Q: The target is a DUF1273 domain-containing protein from Anaerotignum.

Target sequence: MGRKCFFIGHRDAPFEIYDDLCDVIEQHISKFGVTEFYVGNHGSFDFMAGRAVGVFKKKYANISLYLCLAYYPKKKLELPAYFDGSYLPEGQEMVPYRVAIPRLNRYMIAHSDFVIAYVKNITGGAYVSLEYAEKLQKQGKLHVWKLI

Starting minibinder: MKMEQVKAKGITEEQAEKIYEKAKKKFNLSKDSQKMFKQPDNTFIFIVDATEEEAEKFVEFVRKEIKKQ

Computed backbone of the complex, before any changes:
Amino acid sequence: MGRKCFFIGHRDAPFEIYDDLCDVIEQHISKFGVTEFYVGNHGSFDFMAGRAVGVFKKKYANISLYLCLAYYPKKKLELPAYFDGSYLPEGQEMVPYRVAIPRLNRYMIAHSDFVIAYVKNITGGAYVSLEYAEKLQKQGKLHVWKLI
Amino acid sequence: MKMEQVKAKGITEEQAEKIYEKAKKKFNLSKDSQKMFKQPDNTFIFIVDATEEEAEKFVEFVRKEIKKQ
Repeated sequence: MGRKCFFIGHRDAPFEIYDDLCDVIEQHISKFGVTEFYVGNHGSFDFMAGRAVGVFKKKYANISLYLCLAYYPKKKLELPAYFDGSYLPEGQEMVPYRVAIPRLNRYMIAHSDFVIAYVKNITGGAYVSLEYAEKLQKQGKLHVWKLI
Repeated sequence: MKMEQVKAKGITEEQAEKIYEKAKKKFNLSKDSQKMFKQPDNTFIFIVDATEEEAEKFVEFVRKEIKKQ
């Protein structure tokens, strides 16, 4: 079966990285055998990642894209058309609001084969998530690709 | 196609939602072509993904609406 990839990045990531992000996503599809992409809904990096995978779904037949939820949605979820659905990890609905996003990120990192990251600050939630991903990479449990 | 973003501080979530709804009505763009995110520090990010001309007009409109608050 195919491999899974999760995205970690700044909520205000600059759109200038989009082309580099596309190149890296395509490498994960064509060379690393990724078939399932999971992205959050928290800012511009997540927006870029979803958009890029959506474009590649037109080129590659077996690509799935899911929106990761930190909370059970109270309202009807309006997903861009290129998403195959949403994903709420088991038990995530019981997590307190204050820590829901970090717990989602930790879960997704632990259940992914690849992480693509854009993290320039040495503090904040994206950095904490990257540190966890790199710890798991040292253990041989996943591969982290860092965008410059 | 061009992606653009506008950051806003010092407005309420209600104000940001009103600005976003006005933008959606003004720029008959696909629902996939525009989005608004709330940040933990109460900064709001407005995103558009459209032709260069449409994206520029969206950004100008949103910045103008932010100043009215």

A: All structures and binding effects here are computed rather than measured, and may be mistaken.

Q: What does E4->R + K7->D + K35->L do to the binder?

A: It ranks lower than the start, which remains the reference. Two charges on strand 1 are reversed and one on strand 2 is removed, but neither design docks reliably, so contacts cannot explain the result.

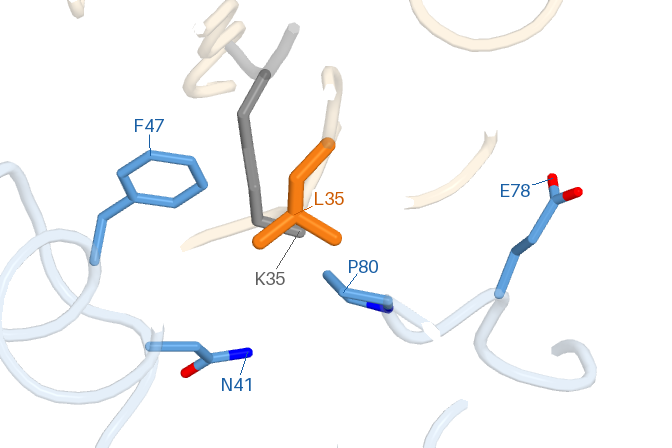
Binder K35->L, with the old side chain gray, the new one orange, and target N41, F47, E78 and P80 blue. These views use one predicted model apiece and draw its polar contacts as dashes; the description keeps to bonds found in a majority of the models.

Q: What about D32->E + F37->L + P40->I?

A: The predicted effect is negative. Two loop residues change and strand 2 loses an aromatic ring, again with no dependable placement to interpret.

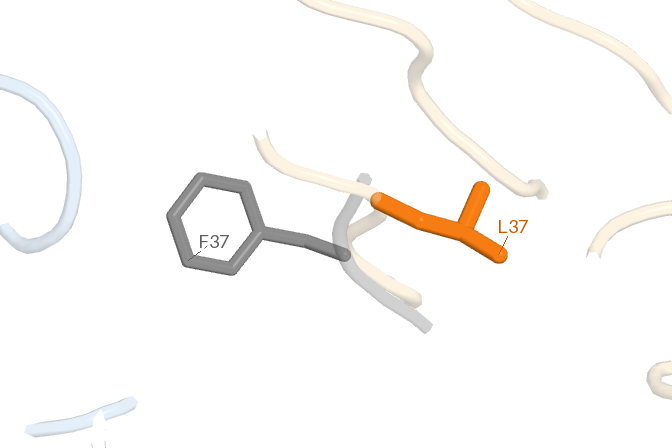
F37->L, with the old binder overlaid on the new pose and no target residue close enough to draw.

Q: And I45->Q?

A: This variant ranks far higher and becomes the reference. The binder now has a defined pose, in which Q45 on strand 3 hydrogen-bonds to the backbone of target R11. An isoleucine side chain cannot do that, so the amide plausibly helps position the strand against this target loop.

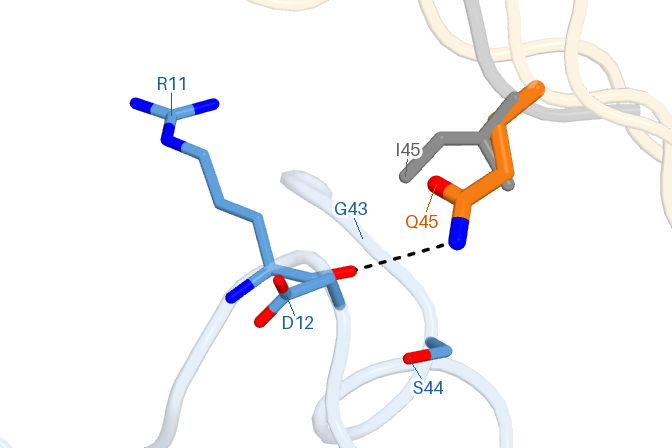
I45->Q with target R11, D12, G43 and S44.

Q: With Q45 in place, how does E4->Q + K24->R + I47->F fare?

A: It is strongly disfavored, and the pose becomes uncertain. In the reference, binder E4 grazes target F15, K24 on helix 1 forms a salt bridge with target E78, and I47 on strand 3 rests against target F15, S44 and F47. Any of the mutations could be responsible.

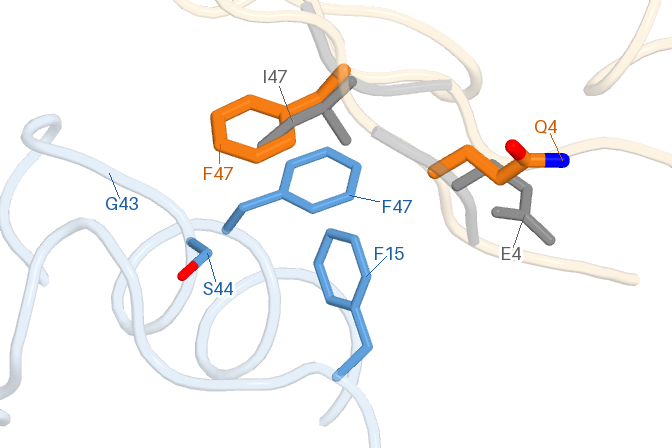
I47->F and E4->Q with target F15, G43, S44 and F47.

Q: What does F37->W do alone?

A: The variant is predicted to bind much more weakly. Binder F37, on strand 2, lies along target loop residues N41, H42 and G43. Tryptophan touches target G43 and F47 instead, and binder Q45 loses its bond to target R11. The larger ring seems to disturb the fit in this setting.

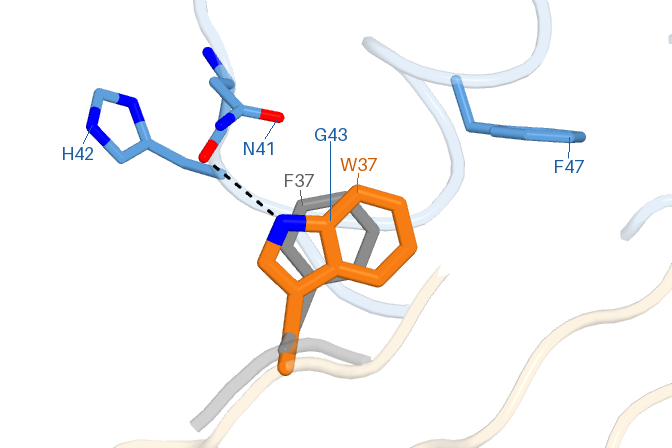
F37->W with target N41, H42, G43 and F47.

Q: And M3->F + K35->M?

A: That ranks far lower. Binder M3, on strand 1, meets target F15, Y18, F47, M48 and R51; phenylalanine keeps all but R51. Binder M35 adds target P80, but binder K31 lets go of target L79 and P80. New hydrogen bonds elsewhere apparently fail to compensate.

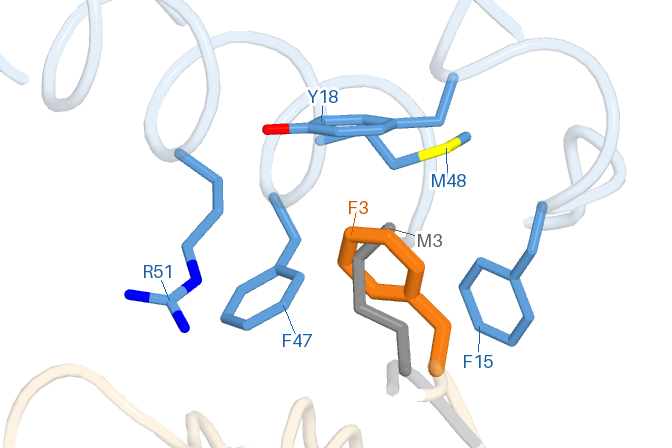
M3->F with target F15, Y18, F47, M48 and R51.

Q: How about K35->Q by itself?

A: The predicted effect is strongly negative. Both side chains lean on target F47. Binder E17 gains a salt bridge to target K75 while binder M3 loses target R51, which hardly explains so large a drop.

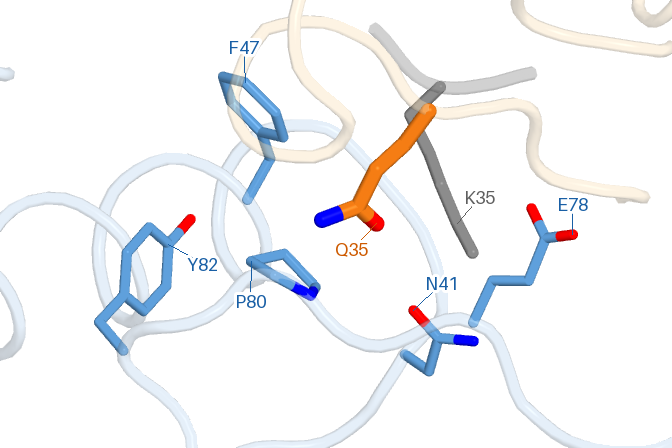
K35->Q with target N41, F47, E78, P80 and Y82.

Q: What happens with K35->Q + F37->W?

A: The calculation strongly disfavors the pair. The original strand 2 residues cover target F47 and the target's N41 to G43 loop; with both replaced, the binder has no reliable placement.

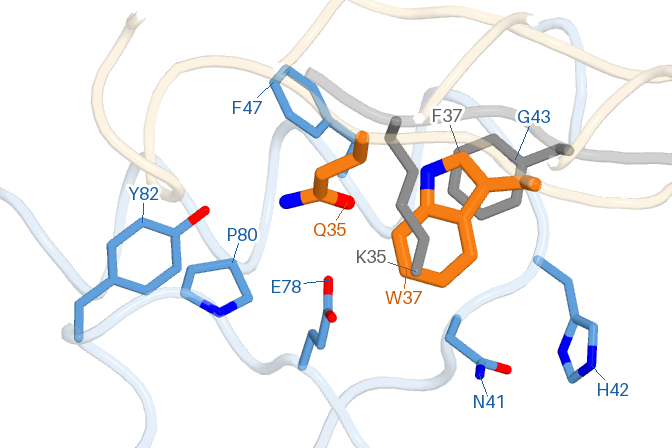
F37->W and K35->Q with target residues including N41, H42, F47 and P80.

Q: And Q34->R + F37->W + I47->F?

A: It ranks far lower, without a trustworthy pose. Binder Q34, on strand 2, has no steady contact to lose, but positions 37 and 47 both face the target. Enlarging them together may be hard to accommodate in this particular sequence.

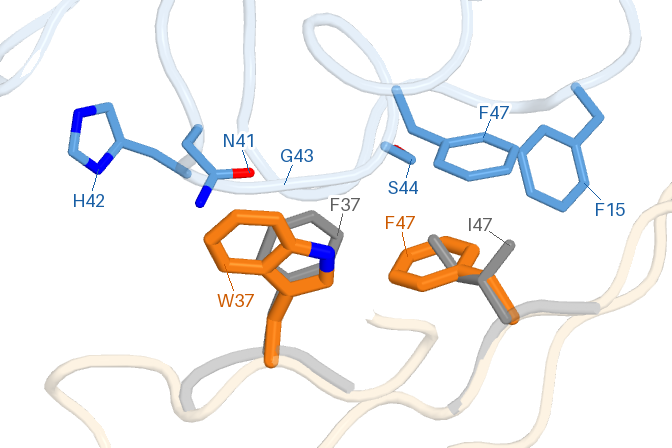
F37->W and I47->F overlaid on the earlier design's pose, with target F15, N41, H42, G43, S44 and F47.

Q: What about just Q34->R + F37->W?

A: Predicted binding is much weaker. Binder R34 reaches target E78 for a salt bridge, while W37 touches target H42 and G43 but loses N41. The added charge pair is not enough to carry this variant.

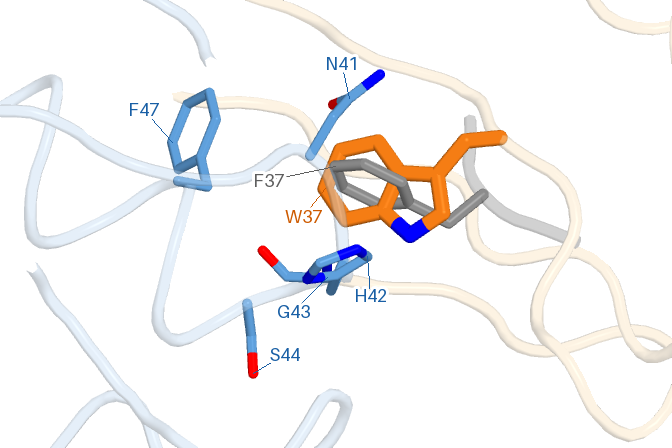
F37->W with target N41, H42, G43, S44 and F47.

Q: And I47->F alone?

A: It is strongly disfavored. The ring keeps isoleucine's partners and adds target G43. Binder E17 and D41 gain salt bridges to target K75 and R11, respectively, while binder P40 leaves that arginine. These contacts offer no clear reason for the loss.

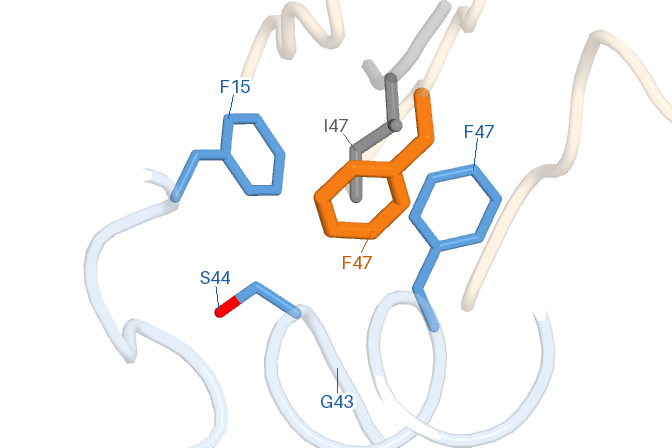
I47->F with target F15, G43, S44 and F47.

Q: How does Q5->M + K35->Q + Q45->E compare?

A: It ranks lower. Binder positions 5 and 35 still touch target F15 and F47, respectively, but E45 only brushes target R11, G43 and S44, without the backbone hydrogen bond. Charged glutamate cannot donate a hydrogen bond as glutamine can, which may matter, although binder K31 also loses target L79 and no mutation is isolated.

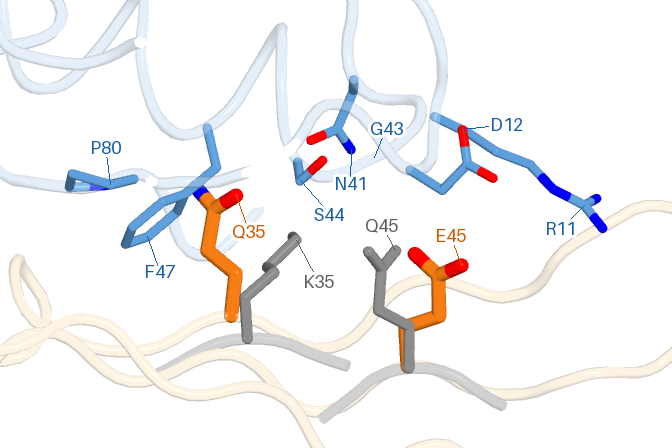
Q45->E and K35->Q with target residues including R11, G43, S44 and F47.

Q: What does R63->K do?

A: The predicted effect is about neutral, and the reference stays. This helix 2 position keeps its positive charge, and neither side chain steadily contacts the target.

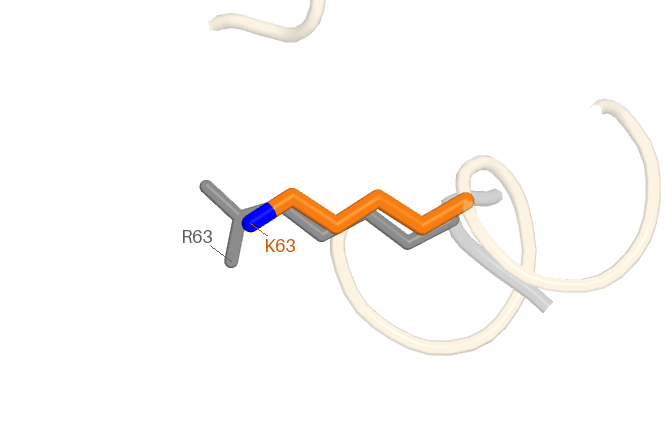
R63->K, with no target residue near enough to draw.

Q: And Q5->M alone?

A: The variant is predicted to bind far more weakly. Binder Q5, on strand 1, sits against target F15. Methionine would seem a reasonable partner for that ring, yet the pose becomes uncertain, leaving no contacts to explain why.

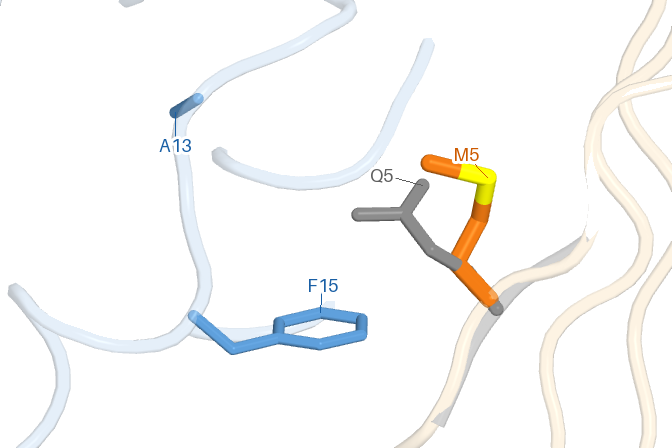
Q5->M overlaid on the earlier design's pose, with target A13 and F15.

Q: What about K31->L + K35->Q + F37->L?

A: It ranks far lower and no longer docks convincingly. In the reference, binder loop residue K31 lies against target L79 and P80 and hydrogen-bonds to the L79 backbone. Replacing it along with two strand 2 contacts may remove too much support at once.

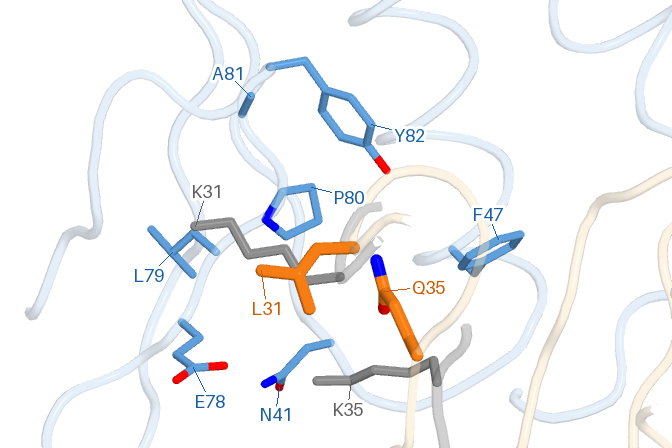
K31->L and K35->Q with target residues including F47, E78, L79 and P80.

Q: And Q34->R + K35->Q + I47->F?

A: This variant is predicted to bind much more tightly and becomes the reference. Binder R34 pairs with target E78, Q35 touches target P80 as well as F47, and the new ring at 47 meets target F15, G43, S44 and F47. Binder K7 and E17 also gain salt bridges to target D12 and K75, respectively.

K35->Q and I47->F are each strongly disfavored alone, and the R34 bridge also appears in a losing variant. The benefit therefore seems to depend on the combination, perhaps because adjacent strands settle against the target together.

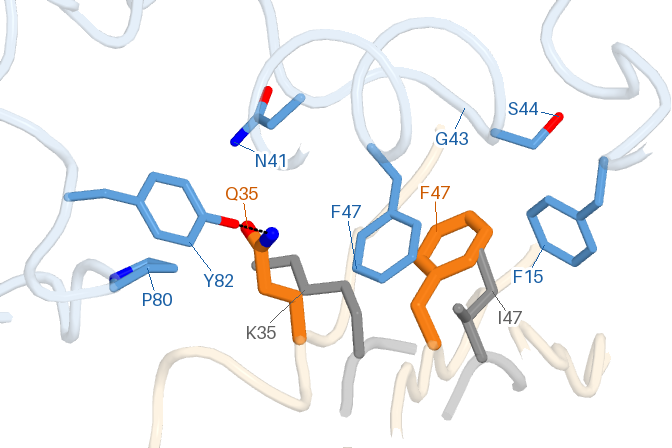
I47->F and K35->Q with target residues including F15, G43, S44, F47 and P80.

Q: On that reference, what does Q5->M + F37->W do?

A: The calculation favors it, and both mutations are kept. Binder M5 adds target S44 to the F15 contact. W37 retains target N41 and F47, trading H42 and G43 for D46. Binder Q39 shifts its backbone hydrogen bond from target H42 to N41, binder Q45 shifts from target R11 to G43, and binder Y20 gains a hydrogen bond to target E78.

Each mutation ranks far lower alone on the earlier reference, so their value appears to depend on the surrounding sequence.

Q: Before that pair is added, how does Q5->M + K9->S fare on the same reference?

A: Its predicted effect is strongly negative, so it is not carried forward. Binder M5 still touches target F15, and loop position 9 has no steady contact either way. Binder F37 and Q39 both lose their hold on target H42, suggesting an indirect shift.

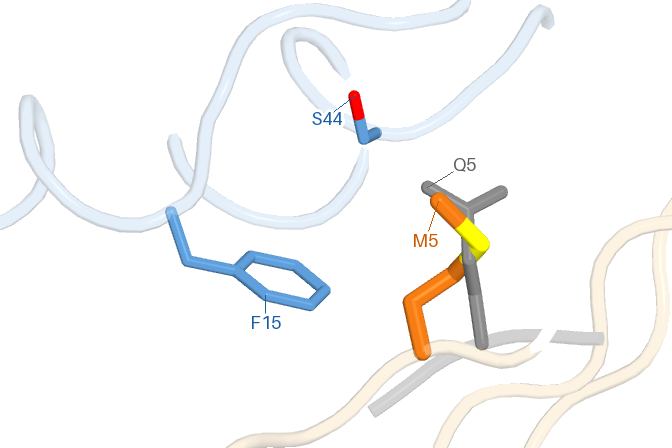
Q5->M with target F15 and S44.

Q: How does Q5->M + F37->W, which follows it, read in that light?

A: It ranks higher than their shared reference while also carrying M5. Methionine may need the tryptophan beside the target's N41 loop, but K9->S clouds the comparison, so neither mutation earns the credit alone.

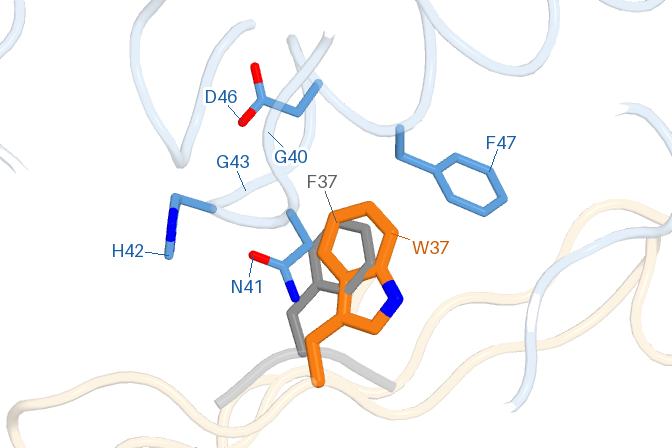
F37->W with target G40, N41, H42, G43, D46 and F47.

Q: Which design ranks highest overall?

A: The one carrying Q5->M + Q34->R + K35->Q + F37->W + I45->Q + I47->F, which ranks far above the start and has a confidently predicted interface.

Final sequence: MKMEMVKAKGITEEQAEKIYEKAKKKFNLSKDSRQMWKQPDNTFQFFVDATEEEAEKFVEFVRKEIKKQ

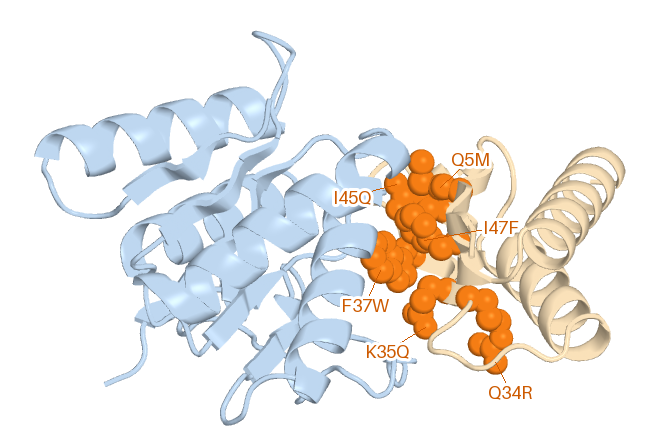
The final complex, with the target pale blue, the binder pale orange and side chains that differ from the start as orange spheres.

Q: What does this target want from a binder?

A: The predictions favor a hydrophobic center over target F15 and F47, built from flexible methionines at binder positions 3 and 5 and aromatic rings at 37 and 47. Around it, they favor glutamines at 35, 39 and 45, hydrogen-bonding to the target's loop backbone at E78, N41 and G43. Binder Q45 has the clearest individual support.

Complementary charges line the modelled rim: binder K24 and R34 with target E78, and binder E17, D41 and D49 with target K75, R11 and R51. Binder K31 and D32 hold the target loop around P80.

The predictions argue against isoleucine at binder position 45 and, less clearly, glutamate there or replacing binder M3 or K31. They also disfavor introducing binder M5, Q35, W37 or F47 singly: these side chains are favored only in particular combinations.